# Editing a nanobody against a flavodoxin-like protein

The target is a flavodoxin-like domain-containing protein from Puniceicoccales. Its site combines a strand available for backbone pairing with neighbouring helices and loops.

Target sequence: MNNSVRPLDIIFGTVTGNAQALAERFSDQCDQLNIPCTLTAAEDWAMESFGVTGRNTVLIFSTWGDGEPPDDAIEFCETLYDQKLPVSHLHYAVVALGDSAYDDFCGCGRRLDDALSNAGATRIMDRVELDVDFDDGFDAWMESFFELRSLQQLSTVTTNQVG

Starting nanobody (VHH): QVQLVETGGGLVQPGGSLRLSCTASGYTFDDDELNWVRQAPGKGLEWLSGILVPSNQEYYVDSVKGRFTISRDNAKNTLYLQMNSLQPDDTAVYFCARWPVRSTSGKNNYWGQGTQVTVSS

Backbone model:
Amino acid sequence: MNNSVRPLDIIFGTVTGNAQALAERFSDQCDQLNIPCTLTAAEDWAMESFGVTGRNTVLIFSTWGDGEPPDDAIEFCETLYDQKLPVSHLHYAVVALGDSAYDDFCGCGRRLDDALSNAGATRIMDRVELDVDFDDGFDAWMESFFELRSLQQLSTVTTNQVG
Amino acid sequence: QVQLVETGGGLVQPGGSLRLSCTASGYTFDDDELNWVRQAPGKGLEWLSGILVPSNQEYYVDSVKGRFTISRDNAKNTLYLQMNSLQPDDTAVYFCARWPVRSTSGKNNYWGQGTQVTVSS
């Protein structure tokens, strides 16, 4: 039994349900692998919970219009954009969904990643930006996440790669 | 109204043991992550250990692994933390916290008021 595993908070923001479905799929895989996780819609997330150390955070967010947050995630995103929360201890990853037919592709997820990075949080995986054909890219991202976690010692992995 | 109440804190000598309890009222644990979190003087909140309901899968931060044991008694609606080999840097207020595993039903996070543990000669 791996008693030193960091628990995972999965937070999603969705426009049409796609980010929620991916977050649910990721949560189900975590359950099958006995990885302790929670799954929370951004609108239900108590922002003070970011004050707790020793956990990993995964953000799975759609983009609306020309780079805007989903309506139900506006408050969550604006609170992080404001840069006043002390989140420098967070270990996080962002999965951004978008549609390259629109301006500011994956703008919501990119701005969340920028806000957390600028606040000093530690990226455990590079942000992935997924277009409307997101299934294969998300499956690959999940495989990478579980490979990193199987090493048990990883709490921070900062890479600036564009794939 | 949901309440979580911690008991069992106190003063103990280095190397000693304490057992913390957290009893819920107004709520029965289900589909939850039940957690122990501490706050040492002048420090932030540090997650220590969690147990999933109903699976009873348990996990720990490295600093307490092997010394602390989380458990629960479903019939008593109570979460426990057995703390052994206590050292002065374990001095803190200890909170129990309940976080829903799935929040799509509108469930809330709940925190107790905390119980003081002081490890000192």

All structures and binding outcomes here are computed predictions, and none comes from an assay. Residues are numbered sequentially along each chain, without an antibody scheme.

In the starting model, the binder's CDR3 pairs with the backbone of target Leu39, while framework residues Leu45 and Trp47 pair with that of target Thr53. Binder Glu33 forms a salt bridge with target Arg55, and CDR2 rests against target Pro36. Each mutant is built from, and compared with, the current lead, meaning the best design so far.

## Mutant 1

Would Y59R with T104I hurt how this binder sticks to the target?

Result: Yes, it's predicted to hurt. In the current lead, binder Tyr59 lies against target Pro36, and binder Thr104 against target Phe12. The mutant cannot be placed reliably, so its contacts are unknown. Losing an aromatic ring beside proline may be costly, but either edit could be responsible.

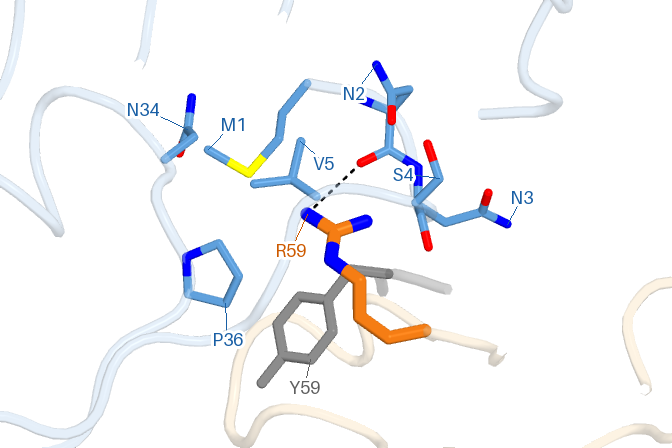
Y59R near target Asn34 and Pro36, with the old side chain gray, the new one orange and target residues blue. Here and below, any dashes link polar atoms that lie close in one sampled model; the text counts only contacts that most of the models share.

## Mutant 2

Does the Q57N, N108R mutant lose or gain affinity relative to the current lead?

Result: It gains predicted affinity, and both edits carry forward. Shortening binder Gln57 gives up steady contact with target Asn34. Binder Arg108 grazes target Asp44, where Asn108 had no lasting partner, and binder Ser103 now meets that aspartate too. A positive charge near an acid may help, though neither edit is tested alone.

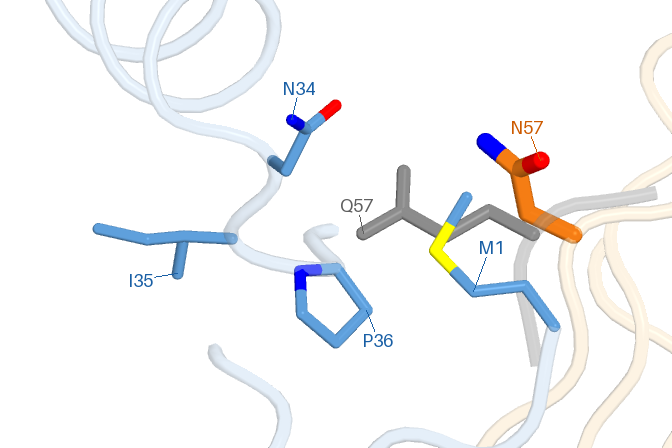
Q57N with target Asn34, Ile35 and Pro36.

## Mutant 3

Is binding lost with R102K?

Result: Yes, predicted binding declines, and the edit is dropped. Binder Arg102 hydrogen-bonds to target Ser27, forms a salt bridge with target Asp28 and leans on target Leu39. The lysine mutant has no dependable pose. Lysine keeps the charge, so arginine's reach and branched hydrogen-bonding group may matter in this version of the loop.

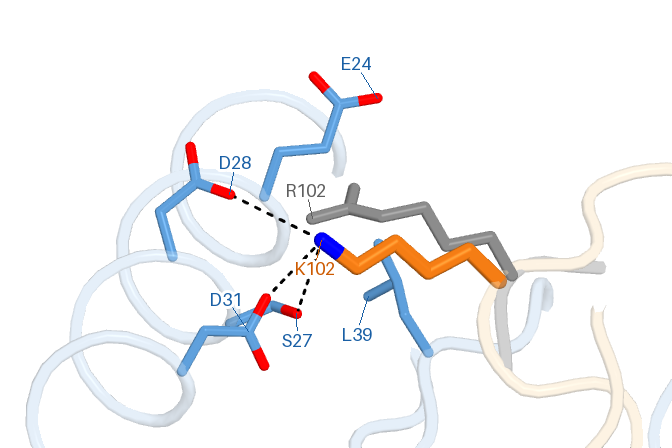
R102K with target Ser27, Asp28, Asp31 and Leu39.

## Mutant 4

Would W99F tighten or loosen the grip on the target?

Result: Tighten it, in the model, so W99F joins the current lead. Binder Trp99 contacts target Val52 and Arg55, whereas phenylalanine keeps only the arginine contact. The contacts alone do not explain the gain; perhaps the smaller ring fits more comfortably at the base of CDR3.

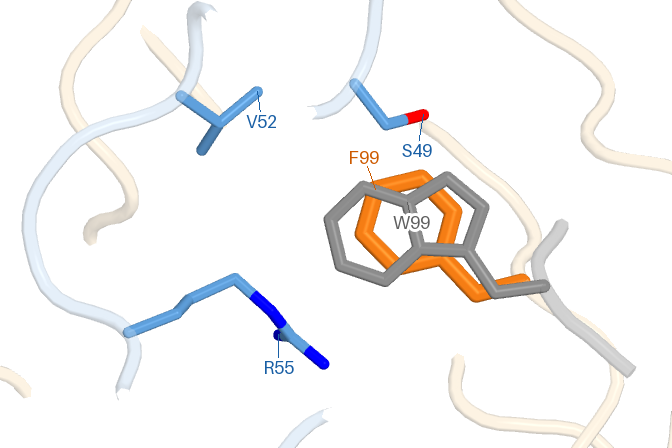
W99F with target Ser49, Val52 and Arg55.

## Mutant 5

Which label fits V101H with R102L: beneficial, detrimental or neutral?

Result: Detrimental, by a large predicted margin. Binder Val101 pairs with the backbone of target Leu39, and binder Arg102 forms a salt bridge with target Asp28. No trustworthy pose emerges after the edits. Leucine cannot make that bridge, and a bulky histidine may disturb the pairing, but their effects cannot be separated.

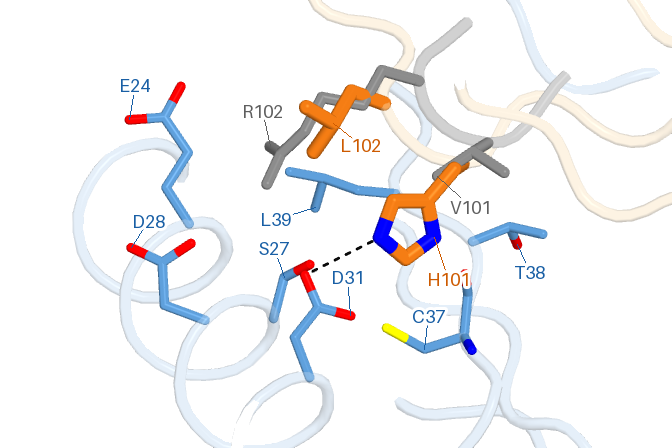
V101H and R102L with target Asp28, Thr38 and Leu39.

## Mutant 6

Does combining N57S, R102K and N109Y improve binding, or is it a liability?

Result: It's a predicted liability. Binder Tyr109 trades asparagine's hydrogen bond to target Ser49 for one to target Thr40, and lies against target Trp45 and Ala46. Meanwhile, binder Lys102 still meets target Leu39 but lacks the bridge to target Asp28, and binder Ser57 loses a faint touch on target Asn34. The new packing, if helpful, appears insufficient in this combination.

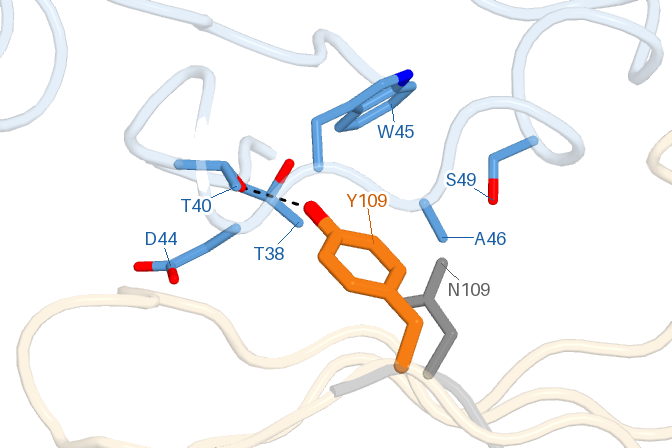
N109Y with target Thr40, Trp45, Ala46 and Ser49.

## Mutant 7

Would N35I with S105R hurt the binder's hold on the target?

Result: Yes, it's predicted to hurt badly. Binder residue 35 only skims target Arg55 before and after, and binder Arg105 gains a glancing contact with target Asp44. Binder Phe99 and Trp111 even add contacts, with target Thr38 and Ser49 respectively. These changes do not account for the decline, a reminder that more contact need not mean a better design.

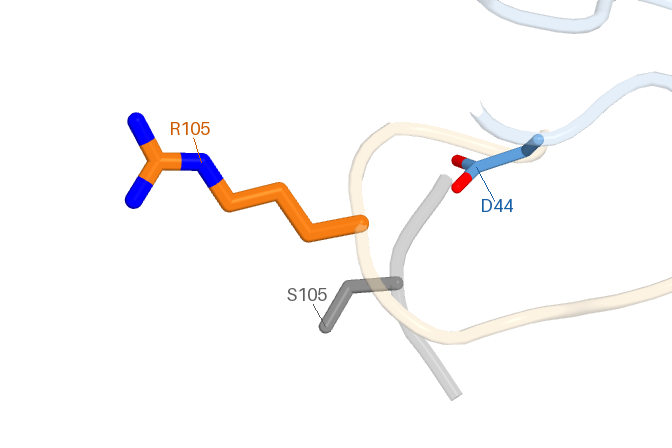
S105R with target Asp44.

## Mutant 8

Relative to the current lead, do V101T, R102K and N109P together lose or gain affinity?

Result: They gain computed affinity, and all three are kept. Binder Pro109 replaces a hydrogen bond to target Ser49 with packing against target Trp45 and Ala46. Binder Phe99 gains contact with target Asp9, Thr38 and Trp45. In exchange, binder residues 101 and 103 lose their backbone pairing with target Leu39, and Lys102 gives up the bridge to target Asp28.

Better packing around the target tryptophan plausibly outweighs those losses, though no single edit can be credited. R102K, unfavourable alone, can thus belong to a favourable combination.

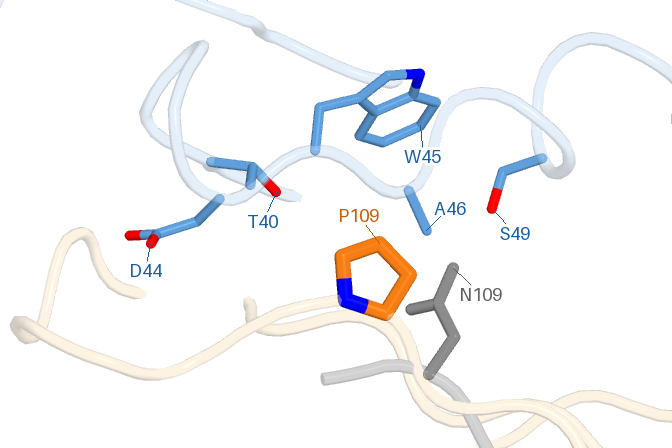
N109P with target Trp45, Ala46 and Ser49.

## Mutant 9

Is binding lost with K107S?

Result: Yes, modelled binding declines sharply. Binder Lys107 only brushes target Thr40 and Asp44, and serine still brushes the aspartate. So small a contact change hardly explains the drop. The lysine may supply longer-range attraction to this acidic target, or help shape the loop.

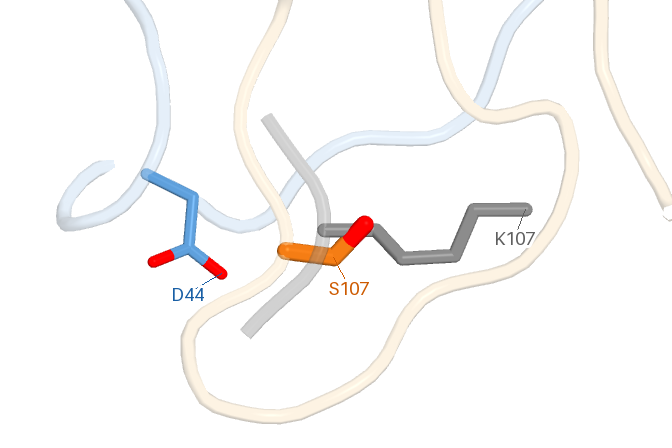
K107S with target Asp44.

## Mutant 10

Would E33Q with R108T tighten or loosen the grip?

Result: Loosen it greatly, the prediction says. Binder Gln33 reduces the salt bridge with target Arg55 to a hydrogen bond and leaves target Thr38. Binder Thr108 scarcely reaches target Asp44, against which arginine rested. Binder Thr101 and Lys102 recover bonds to target Leu39 and Asp28, but binder Phe99 loses target Asp9, Thr38 and Trp45. The loop seems to slip toward its earlier arrangement, and either edit could be the cause.

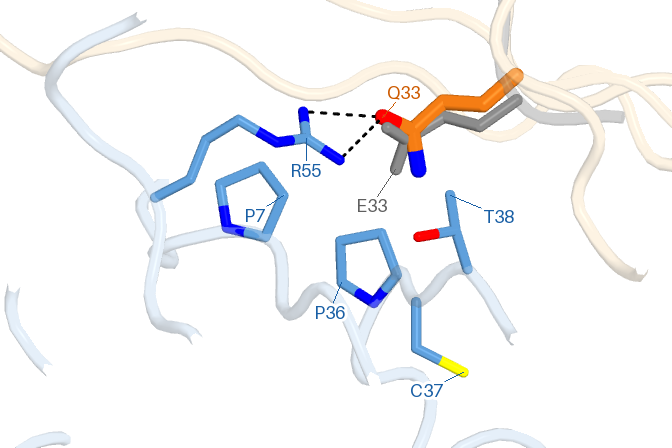
E33Q with target Thr38 and Arg55.

## Mutant 11

Is F99L with P109L best labelled beneficial, detrimental or neutral?

Result: Strongly detrimental, as computed. Binder Phe99 sits against target Asp9, Thr38, Trp45 and Ser49, while binder Pro109 covers target Trp45 and Ala46. The mutant's placement is uncertain. Since leucine is also nonpolar, the loss suggests that ring shape or rigidity matters at one or both positions.

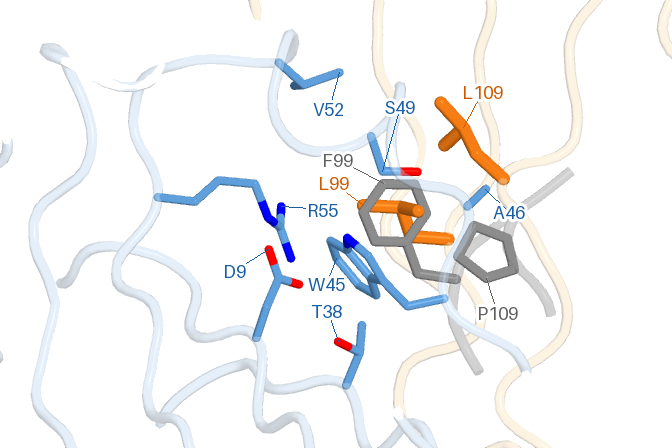
F99L and P109L with target Asp9, Thr38, Trp45 and Ala46.

## Mutant 12

Does N57Q with K107S improve binding, or is it a liability?

Result: It's predicted to be a serious liability. Binder Asn57 lightly touches target Asn34, as binder Lys107 does target Thr40 and Asp44, and the mutant gives no reliable pose for comparison. K107S alone already causes a large decline, so it probably suffices here, leaving the effect of restoring Gln57 unresolved.

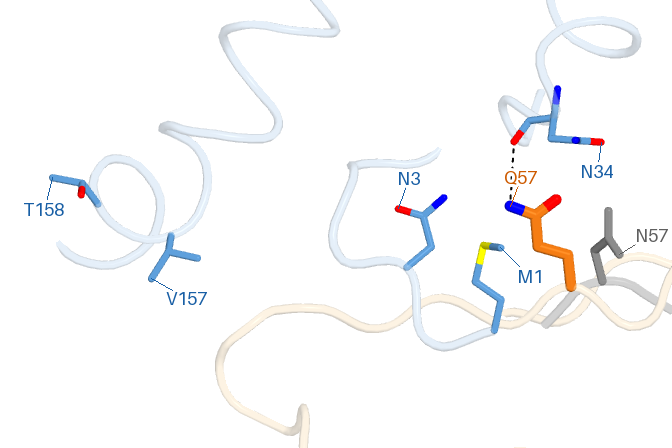
N57Q with target Met1, Asn3 and Asn34.

## Mutant 13

Would E33M with S103A hurt how the binder sticks?

Result: No, it's expected to help, and both edits enter the current lead. Binder Met33 gives up the salt bridge with target Arg55, keeps target Thr38 and adds target Pro7 and Pro36. Binder Ala103 sheds hydrogen bonds to target Gln20 and Glu24 but stays against target Phe12 and Leu39.

A flexible nonpolar chain plausibly suits those prolines, and it removes a negative charge that sits near target Asp9 in the starting model. Each edit's share remains unknown.

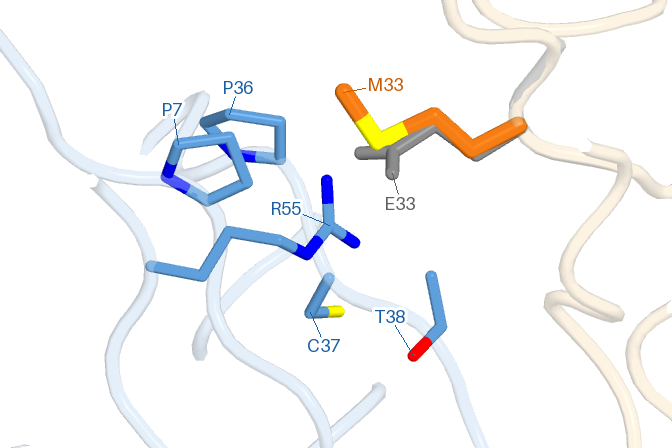
E33M with target Pro7, Pro36, Thr38 and Arg55.

## Mutant 14

Does the L52H, Y59F, T101L mutant lose or gain affinity against the current lead?

Result: It loses a great deal of predicted affinity. Binder His52 abandons leucine's contact with target Pro36 and just reaches target Asp31. Binder Phe59 keeps that proline and adds target Val5 and Asn34, while binder residue 101 stays marginal. Elsewhere, binder Met33 leaves target Pro7, and hydrogen bonds vanish from binder Asn35 to target Arg55 and from binder Gly106 to target Asp44. Poorer coverage of the prolines may contribute, but no edit is isolated.

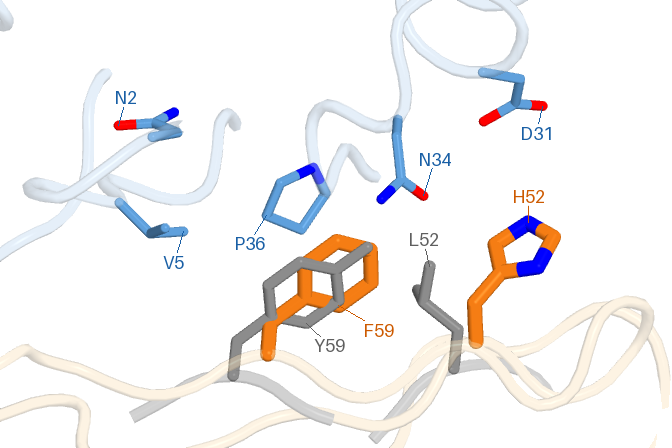
Y59F and L52H with target Val5, Asp31, Asn34 and Pro36.

## Mutant 15

Is binding lost with K102V and S105D?

Result: No, predicted binding is roughly preserved, and the current lead stays. Binder residue 102 only skims target Leu39 as either lysine or valine. Binder Asp105 loses a faint contact with target Asp44, and binder Gly106 loses its hydrogen bond there. With no salt bridge left to break, position 102 now appears tolerant.

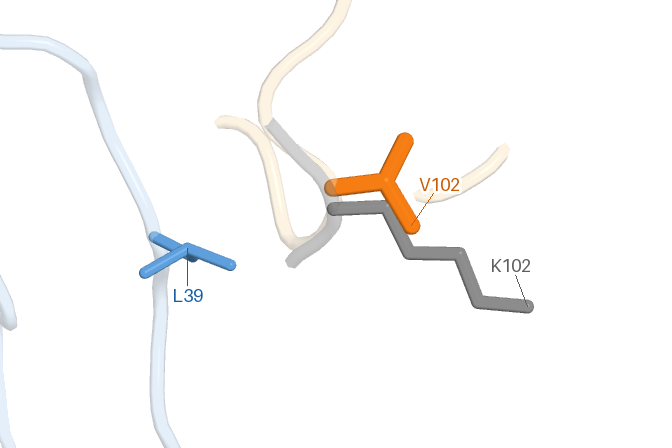
K102V with target Leu39.

## Mutant 16

Would P100H tighten or loosen the grip on the target?

Result: Loosen it, by prediction, so binder Pro100 stays. Both proline and histidine make a backbone hydrogen bond with target Leu39, so the contacts offer no explanation. Proline may help by holding the loop in a shape ready to pair.

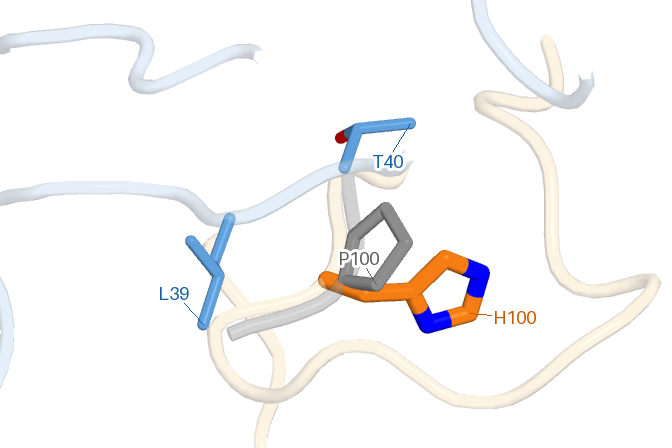
P100H with target Leu39 and Thr40.

## The final design

The best design overall is mutant 13, which is predicted to bind far better than the start. It carries E33M, Q57N, W99F, V101T, R102K, S103A, N108R and N109P.

Final sequence: QVQLVETGGGLVQPGGSLRLSCTASGYTFDDDMLNWVRQAPGKGLEWLSGILVPSNNEYYVDSVKGRFTISRDNAKNTLYLQMNSLQPDDTAVYFCARFPTKATSGKRPYWGQGTQVTVSS

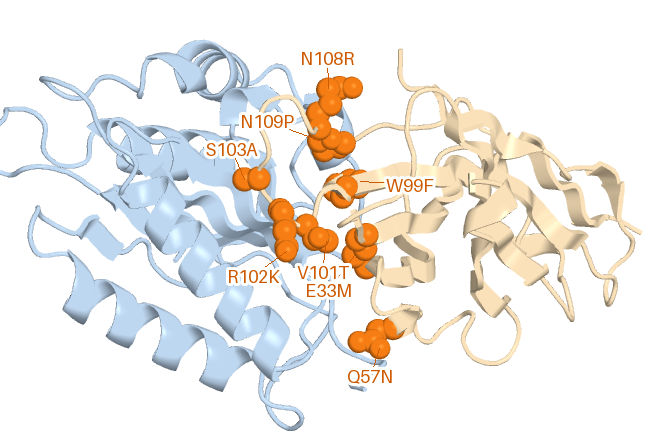
The final complex, with the target pale blue, the binder pale orange and side chains that differ from the start as orange spheres.

## What this target wants

The predictions favor compact rings in CDR3: binder Phe99 against target Thr38 and Trp45, Pro109 against target Trp45 and Ala46, and Pro100 pairing with the backbone of target Leu39. A small binder Ala103 suffices beside target Phe12. They also favor nonpolar cover for target Pro7 and Pro36, supplied collectively by binder Met33, Trp47, Leu52 and Tyr59, and positive side chains at binder 107 and probably 108, near target Asp44. Of these preferences, only those at 99, 100 and 107 rest on single edits.

The binder's framework supplies backbone bonds from Leu45 and Trp47 to target Thr53, while its Val37, Leu45 and Trp111 surround target Val52. These positions are untested by edits.

The predictions argue against serine at binder 107 and histidine at 100, and against the combinations that put leucine at 99 and 109, histidine at 52, or isoleucine at 35. Salt bridges from binder 33 and 102 appear expendable, but in these mutants giving them up pays only alongside new nonpolar packing.